The target was an N-acetyltransferase from Flavobacteriaceae.

Target sequence, possibly a single domain of the protein: MKVSVEKNLERRRYETEVNGYTAFIEYIKAKNAIYLTHTEVPVQLEGHGVGTAMVKEVLNRLKEEGDKVAPLCPFVAAFIKKNREWVPMVADGYNVG

Starting minibinder sequence: GPAARFFSDGQQAVLRSAIEMFRAGAPSRAAVRRKVRSHLEDQEITGFDPDHVDRFVDDELDQ

Predicted complex (target, then binder):
């Protein structure tokens, strides 16, 4: 599944809108990493791969920008744990197991 | 804890991660507070009032 992700600077989150519902990943910018702190997928979007597609798109953008990620949100951490090609993007001092 | 009211859920996640980073190796509660504050400064993470951070640390260590 493919989603369009927008970065909302005011709300400090990445967003995707699907069928009128918004899923998002909140972030905090640090000097050497982007902390991904909270992921929300509305119940109306569950079971359609929206959350996974959104995480993948966010990680692609961070990779293109040369950023490292601190996956404090369990959803993102679990995604990286399952999809080990993203492990090199995990910031120093953090791990996904 | 009561100090959680000063922080968004995301900010709380940052603080809990930092506390876990330092709590096992620190010789005192005050050392954990200082290490958490220093970590936020080193990472240039803003929006964390140091007095509120210290209270959050105390609350978490009391659990």
């Amino acid at each position: 599944m493919k989603v369009s992700v927008e970065k909302n600077l005011e709300r400090r989150r990445y967003e995707t809108e699907v069928n009128g519902y918004t899923a998002f990943i909140e972030y905090i910018k640090a000097k050497n990493a982007i902390y991904l702190t909270h992921t929300e997928v509305p119940v109306q979007l569950e079971g359609h791969g929206v959350g996974t597609a959104m995480v993948k798109e966010v990680l692609n953008r961070l990779k293109e920008e040369g950023d490292k990620v601190a996956p404090l949100c369990p959803f993102v951490a679990a995604f990286i744990k399952k999809n080990r090609e993203w492990v090199p993007m995990v910031a120093d001092g953090y791990n996904v197991g | 804890g009561p100090a959680a009211r000063f922080f968004s859920d995301g900010q709380q996640a940052v603080l809990r991660s930092a506390i876990e980073m330092f709590r096992a190796g620190a010789p005192s509660r005050a050392a954990v507070r200082r290490k958490v504050r220093s970590h936020l400064e080193d990472q240039e993470i803003t929006g964390f009032d140091p007095d509120h951070v210290d209270r959050f640390v105390d609350d978490e260590l009391d659990q």

All structures and effects on binding described here were predicted by computation, and none was measured.

The first mutant, H39L+E44S, scored below the starting design. Binder H39, in helix 3, had donated or accepted a hydrogen bond at target Y35, while E44, in the following loop, had lain against target K31 and formed a salt bridge with it. A leucine side chain cannot hydrogen bond and serine has no charge, so either replacement could have been costly. The mutant could not be placed reliably on the target, which left its contacts unknown.

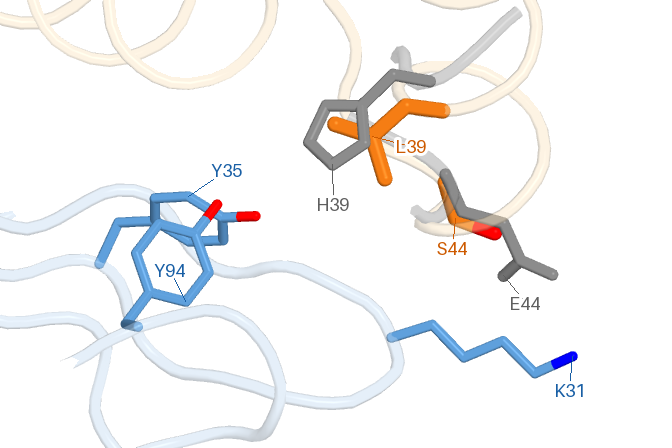
Binder replacements H39L and E44S beside target K31, Y35 and Y94, with old side chains in gray, new ones in orange and target residues in blue. In every panel, a dashed line is a polar contact in that particular model; only those that persist from model to model count as bonds in the text.

I45K scored far below the starting design. The binder's loop isoleucine had rested on target A30 and Y35, and with lysine there the binding arrangement became uncertain. The likely difficulty was that a charged side chain, which is costly to remove from water, had been brought to a largely nonpolar patch.

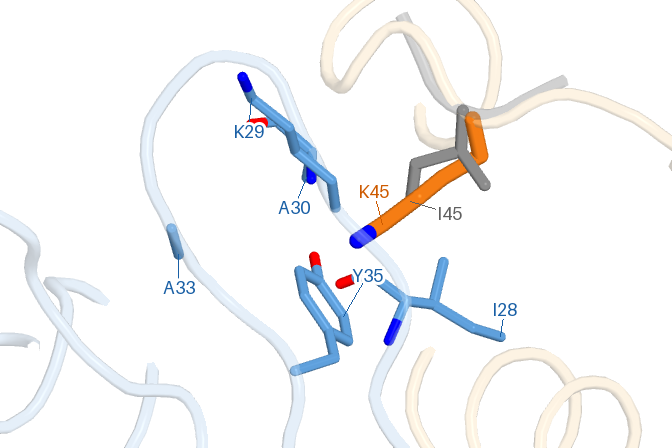
Binder I45K, laid onto the earlier design's pose, with target I28, K29, A30, A33 and Y35.

The double mutant V14K+M21I also scored far below the starting design. In binder helix 2, V14 had packed against target Y35 and L72, and M21 against target Y94. No dependable complex was predicted after the change. A lysine would be expected to suit the hydrophobic surroundings of V14 poorly, although its effect was not separated from that of M21I.

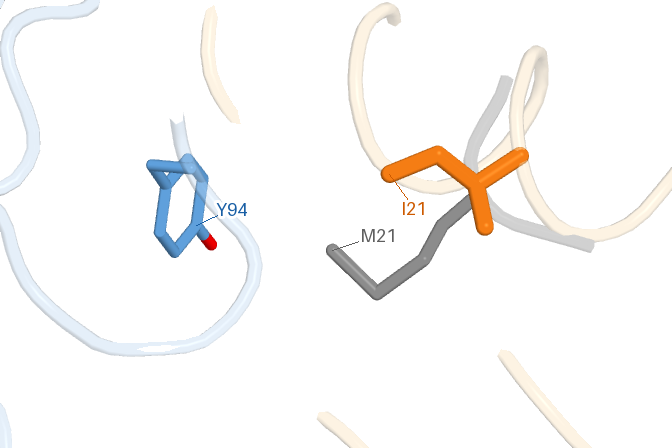
Binder M21I, superimposed on the earlier design's pose, with target Y94.

E20R+D42N scored above the starting design and became the best design so far. Binder position 20, in helix 2, had no consistent contact with the target as either glutamate or arginine, and position 42, in helix 3, only grazed target K31 before and after. The pair made the binder's net charge more positive, but the contacts did not explain the gain.

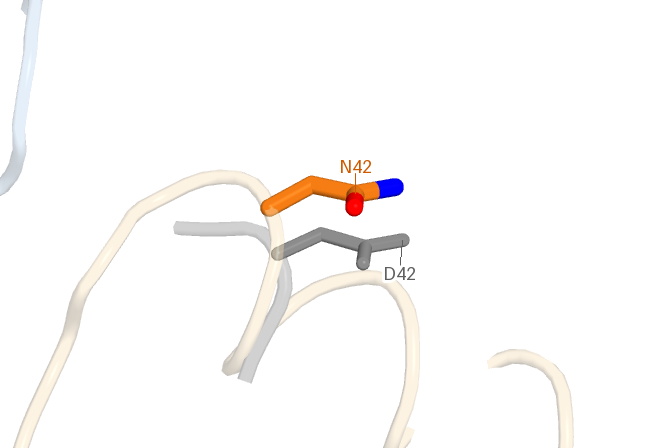
Binder D42N, with no target residue near enough to be drawn.

Adding Q11L gave a mutant that scored above the best design so far, and it was carried forward. Glutamine at this helix 2 position had only brushed target I28, whereas leucine packed against it, plausibly a better match for an aliphatic partner. Other contacts shifted too: binder Q43 gained packing with target A30 and a hydrogen bond to the backbone of target N32, while binder I45 lost its contact with target Y35. The benefit may therefore have extended beyond the leucine itself.

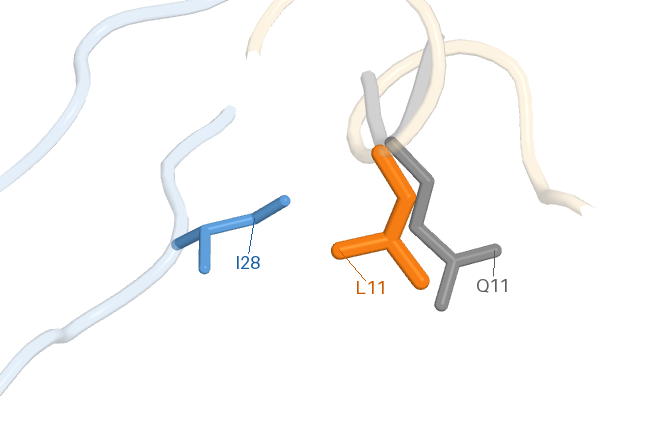
Binder Q11L next to target I28.

With A13L+M21H, the binder scored below the best design so far. In helix 2, L13 kept the alanine's contact with target T37 and also reached target L72, but binder S17 lost its own packing on that leucine. Binder M21 had covered target G93 and Y94, whereas H21 found no stable partner. The losses along the helix apparently outweighed anything the larger residue at position 13 added.

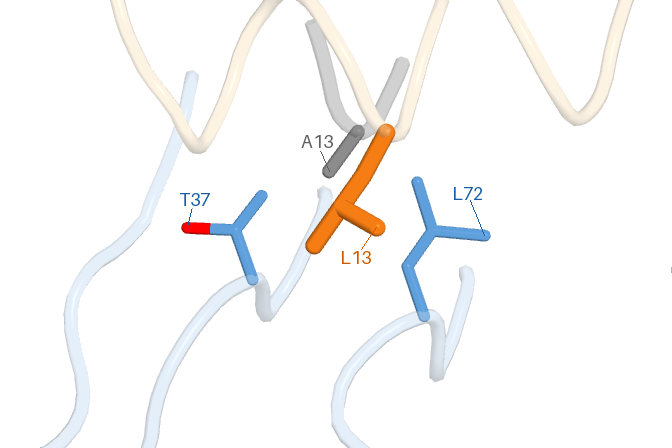
Binder A13L with target T37 and L72.

The single replacement V14T scored far below the best design so far. Threonine packed on target Y35 as valine had, and binder I45 regained contact with the same tyrosine, so the pattern of contacts alone did not account for the drop. Threonine is close to valine in shape but has a hydroxyl in place of a methyl group. This suggested that the site was sensitive to polarity, perhaps because the hydroxyl was partly buried without a good hydrogen-bonding partner.

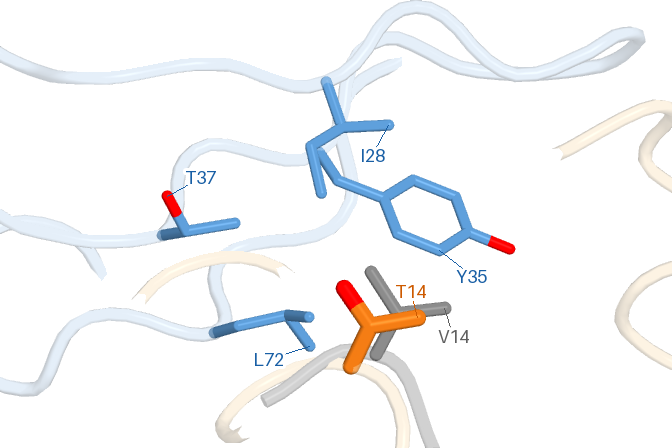
Binder V14T among target I28, Y35, T37 and L72.

M21I+E44D scored below the best design so far. Binder I21 still touched target Y94 but lacked the methionine's contact with target G93. Binder D44 stayed against target K31 but no longer formed the salt bridge. Each replacement preserved the general chemistry while shortening the side chain, so reach probably mattered at one or both positions.

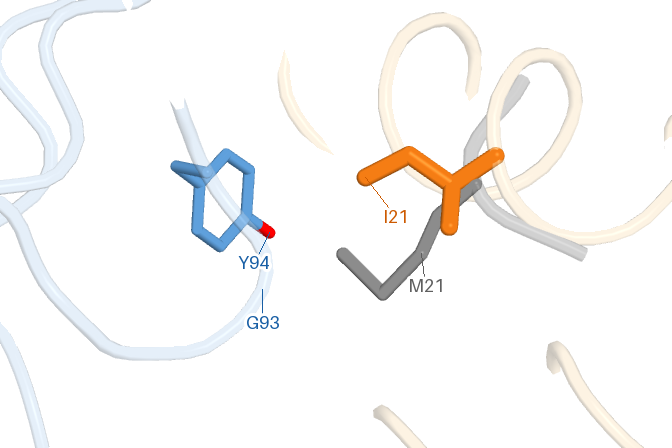
Binder M21I beside target G93 and Y94.

On its own, E44L scored far below the best design so far. Leucine maintained the packing against target K31, but it could not pair with the lysine's positive charge. Because only one residue had changed, this result pointed to the salt bridge as an important part of what binder E44 contributed.

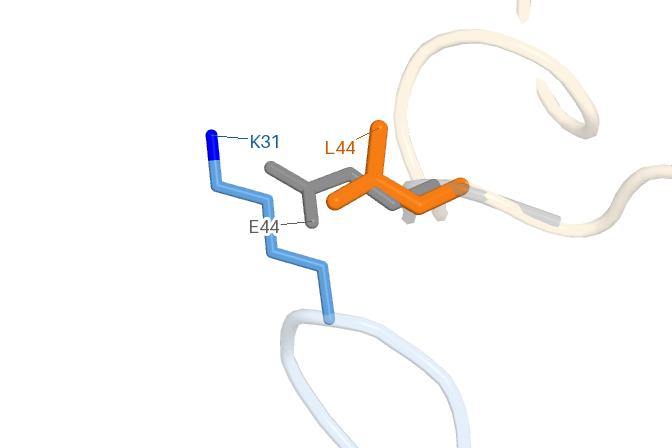
Binder E44L next to target K31.

The triple mutant A13T+V14A+E44D likewise scored far below the best design so far. Binder T13 touched target L72 as well as T37, A14 remained against target Y35, and binder I45 picked up that tyrosine again. D44 once more met target K31 without a salt bridge. The missing ion pair and the smaller hydrophobic surface at position 14 were both plausible causes, but their shares could not be told apart.

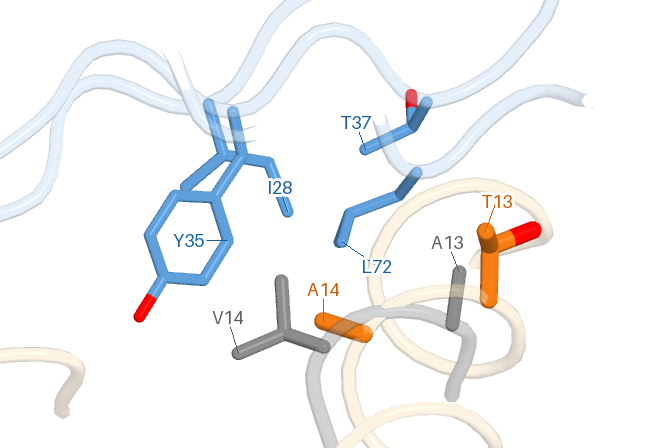
Binder A13T and V14A with target I28, Y35, T37 and L72.

L15I scored above the best design so far and was retained alongside E20R, D42N and Q11L. Neither leucine nor isoleucine at this helix 2 position made lasting contact with the target, but nearby binder S17 gained packing against target Y94. The effect was presumably indirect, with the β-branched side chain perhaps adjusting how the helix sat within the binder.

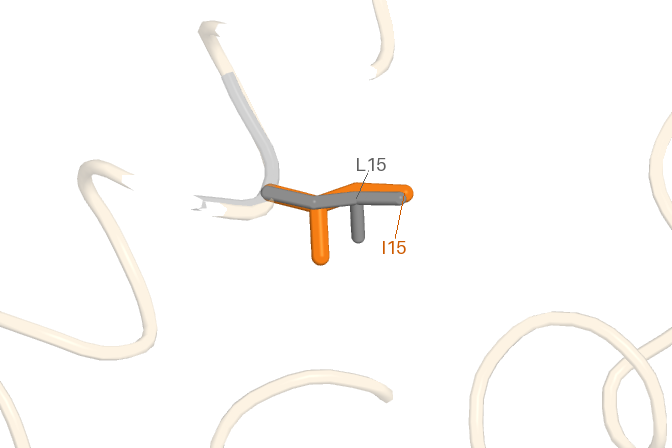
Binder L15I, with no target residue within drawing distance.

L11I+N42E scored about level with the best design so far and was not kept. Binder I11 packed on target I28, which L11 by then touched only lightly, and binder I45 recovered its contact with target Y35. Like the asparagine before it, binder E42 merely skimmed target K31 and N32. The added packing brought no net benefit, either because both positions were tolerant or because the replacements offset each other.

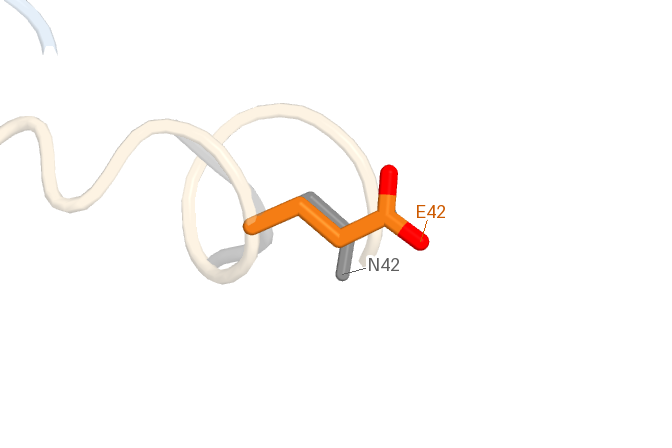
Binder N42E, with no target residue close enough to appear.

The mutant carrying Q43M scored far below the best design so far. Binder Q43, at the end of helix 3, had packed on target A30 and N32, formed a backbone-to-backbone hydrogen bond with target K31, and hydrogen bonded to the backbone of target N32. With methionine, the prediction gave no trustworthy placement. Methionine is similar in size but lacks the amide, so the polar tip of glutamine probably helped to anchor this end of the helix.

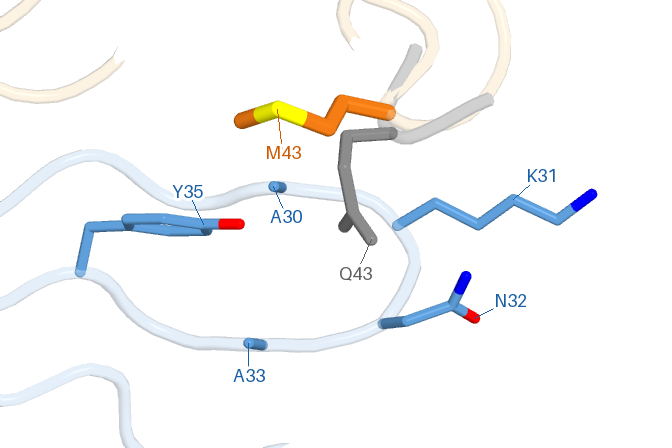
Binder Q43M with target A30, K31, N32, A33 and Y35.

K35Q, in binder helix 3, scored about the same as the best design so far and was set aside. Neither side chain engaged the target consistently, in keeping with a position where removing a positive charge mattered little.

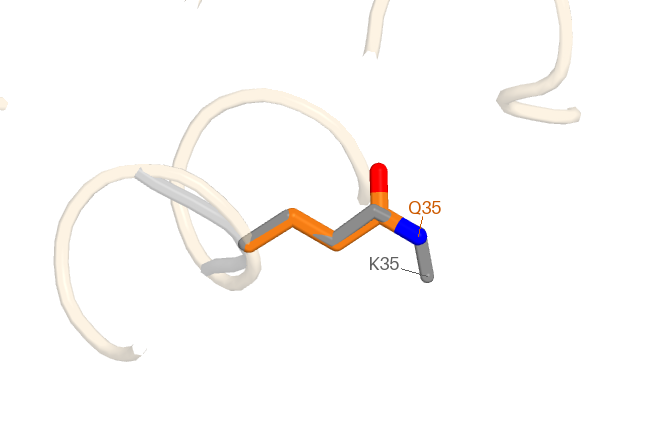
Binder K35Q, with no target residue near enough to be shown.

L11Q+M21E+I45K scored far below the best design so far. The binder's L11 had lightly touched target I28, M21 had lain on target G93 and Y94, and I45 had rested on target A30. The mutant's position on the target was unresolved. Placing charges at the nonpolar contacts made by positions 21 and 45 was a likely cause, and I45K alone had already caused a large drop in the starting design.

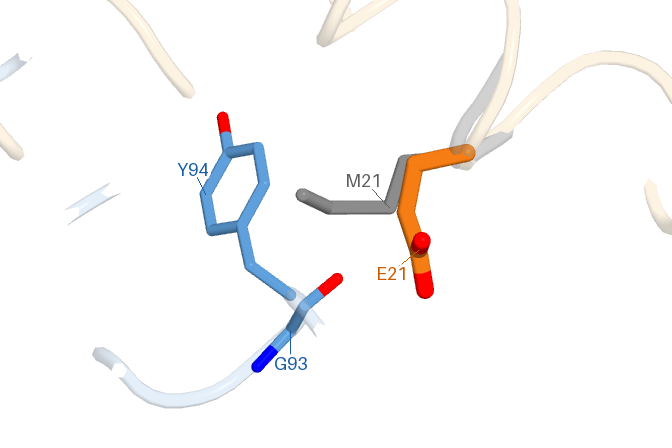
Binder M21E, overlaid on the earlier design's pose, with target G93 and Y94.

With A13F alone, the binder scored far below the best design so far. Alanine had made only marginal contact with target L72, and the phenylalanine mutant could not be docked with any certainty. The ring may have been too bulky to let helix 2 settle against the target. A light contact did not necessarily mean that there was space to fill.

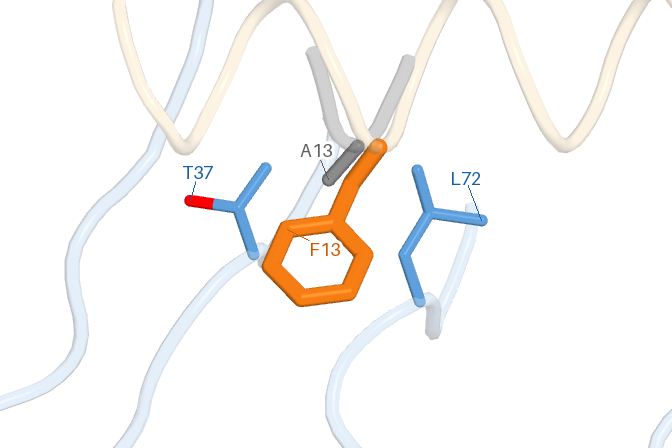
Binder A13F beside target T37 and L72.

S17K+N42D+Q43N also scored far below the best design so far. Binder S17 had packed on target L72 and Y94 and hydrogen bonded to the latter, N42 had been peripheral, and Q43 had engaged the target segment from A30 to N32. No reliable complex emerged to show the new contacts. Lysine may have crowded the serine's site, and asparagine may have been too short to stand in for Q43, but neither was tested alone.

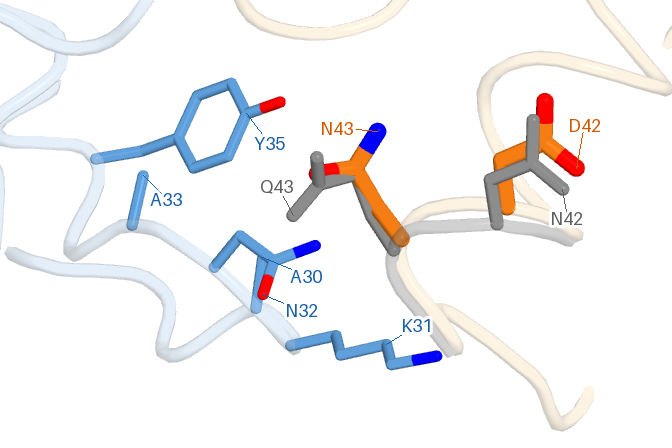
Binder N42D and Q43N with target A30, K31, N32, A33 and Y35.

The combination L11Q+V32L+H39F scored above the best design so far and took its place. Binder position 11, restored to glutamine, still only grazed target I28, and binder position 32 made no regular target contact as valine or leucine. F39 gave up the histidine's hydrogen bond to target Y35 and packed on target Y94 instead. Binder Q43 now hydrogen bonded to target Y35 while releasing target N32, and binder I45 gained packing on target I28. The new aromatic contact, with glutamine taking over as the polar partner of Y35, offered a plausible explanation, although no mutant isolated H39F.

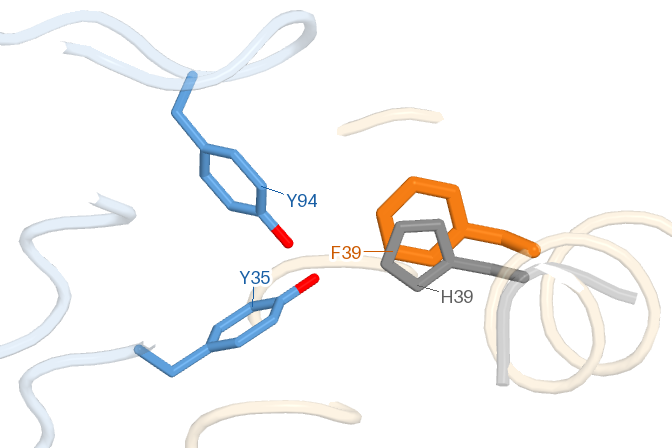
Binder H39F with target Y35 and Y94.

T46E+D54S scored above the best design so far, and both replacements were kept. Binder position 46 lay in the loop after helix 3 and position 54 in helix 4. Neither held a persistent contact with the target before or after the change, so the contacts left this improvement unexplained.

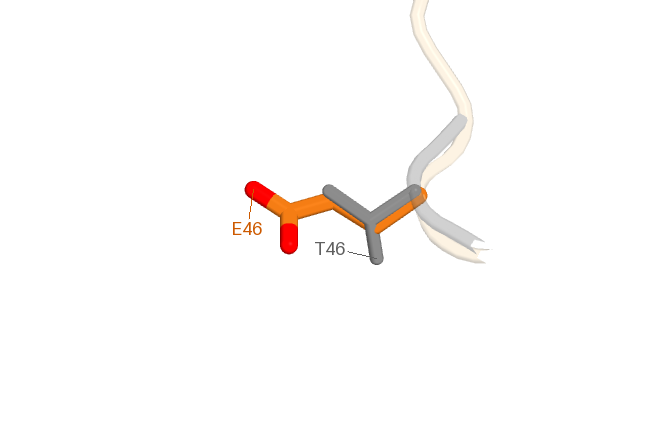
Binder T46E, with no target residue close enough to be drawn.

This last mutant was the best design overall. It scored far above the starting design, from which it differed by L15I+E20R+V32L+H39F+D42N+T46E+D54S, and its interface was predicted with confidence.

Final minibinder sequence: GPAARFFSDGQQAVIRSAIRMFRAGAPSRAALRRKVRSFLENQEIEGFDPDHVSRFVDDELDQ

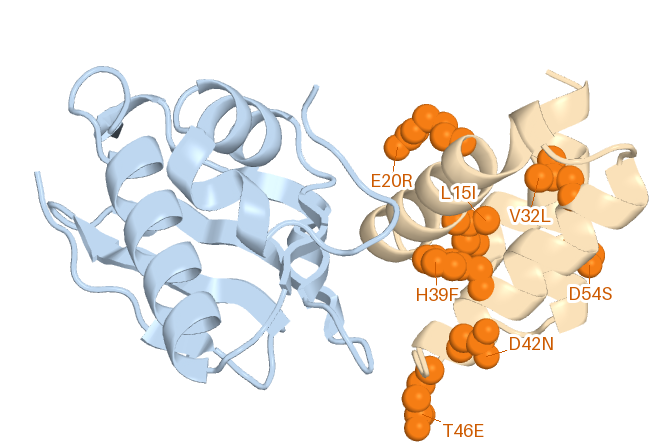
The whole final complex, with the target in pale blue, the binder in pale orange and side chains that differ from the start as orange spheres.

Taken together, the predictions favored a binder that covered the target's Y35, L72 and Y94 with closely fitting, mostly nonpolar side chains. On binder helix 2, position 14 called for a hydrophobic residue such as valine against target Y35 and L72, and even threonine was a poor substitute. A small hydrogen-bonding serine suited position 17, against target L72 and Y94, and the long, flexible methionine at position 21 reached both target G93 and Y94. From helix 3, phenylalanine at position 39 added aromatic packing on target Y94. The preferences at binder positions 17, 21 and 39 were less certain because these were only changed in combinations.

Around the target's A30 and K31, the predictions favored glutamine at binder position 43, for a backbone hydrogen bond with target K31 and a hydrogen bond to target Y35. They also favored glutamate at position 44, with the charge and length to pair with target K31, and a hydrophobic isoleucine at position 45, against target I28 and A30. The changes to avoid for predicted binding were polarity at binder position 14, charge at 45 and probably 21, a bulky ring at 13, loss of the amide at 43, and a shorter or uncharged residue at 44. Every improvement left V14, S17, M21, Q43, E44 and I45 in place, and several came from binder positions with little or no direct contact with the target.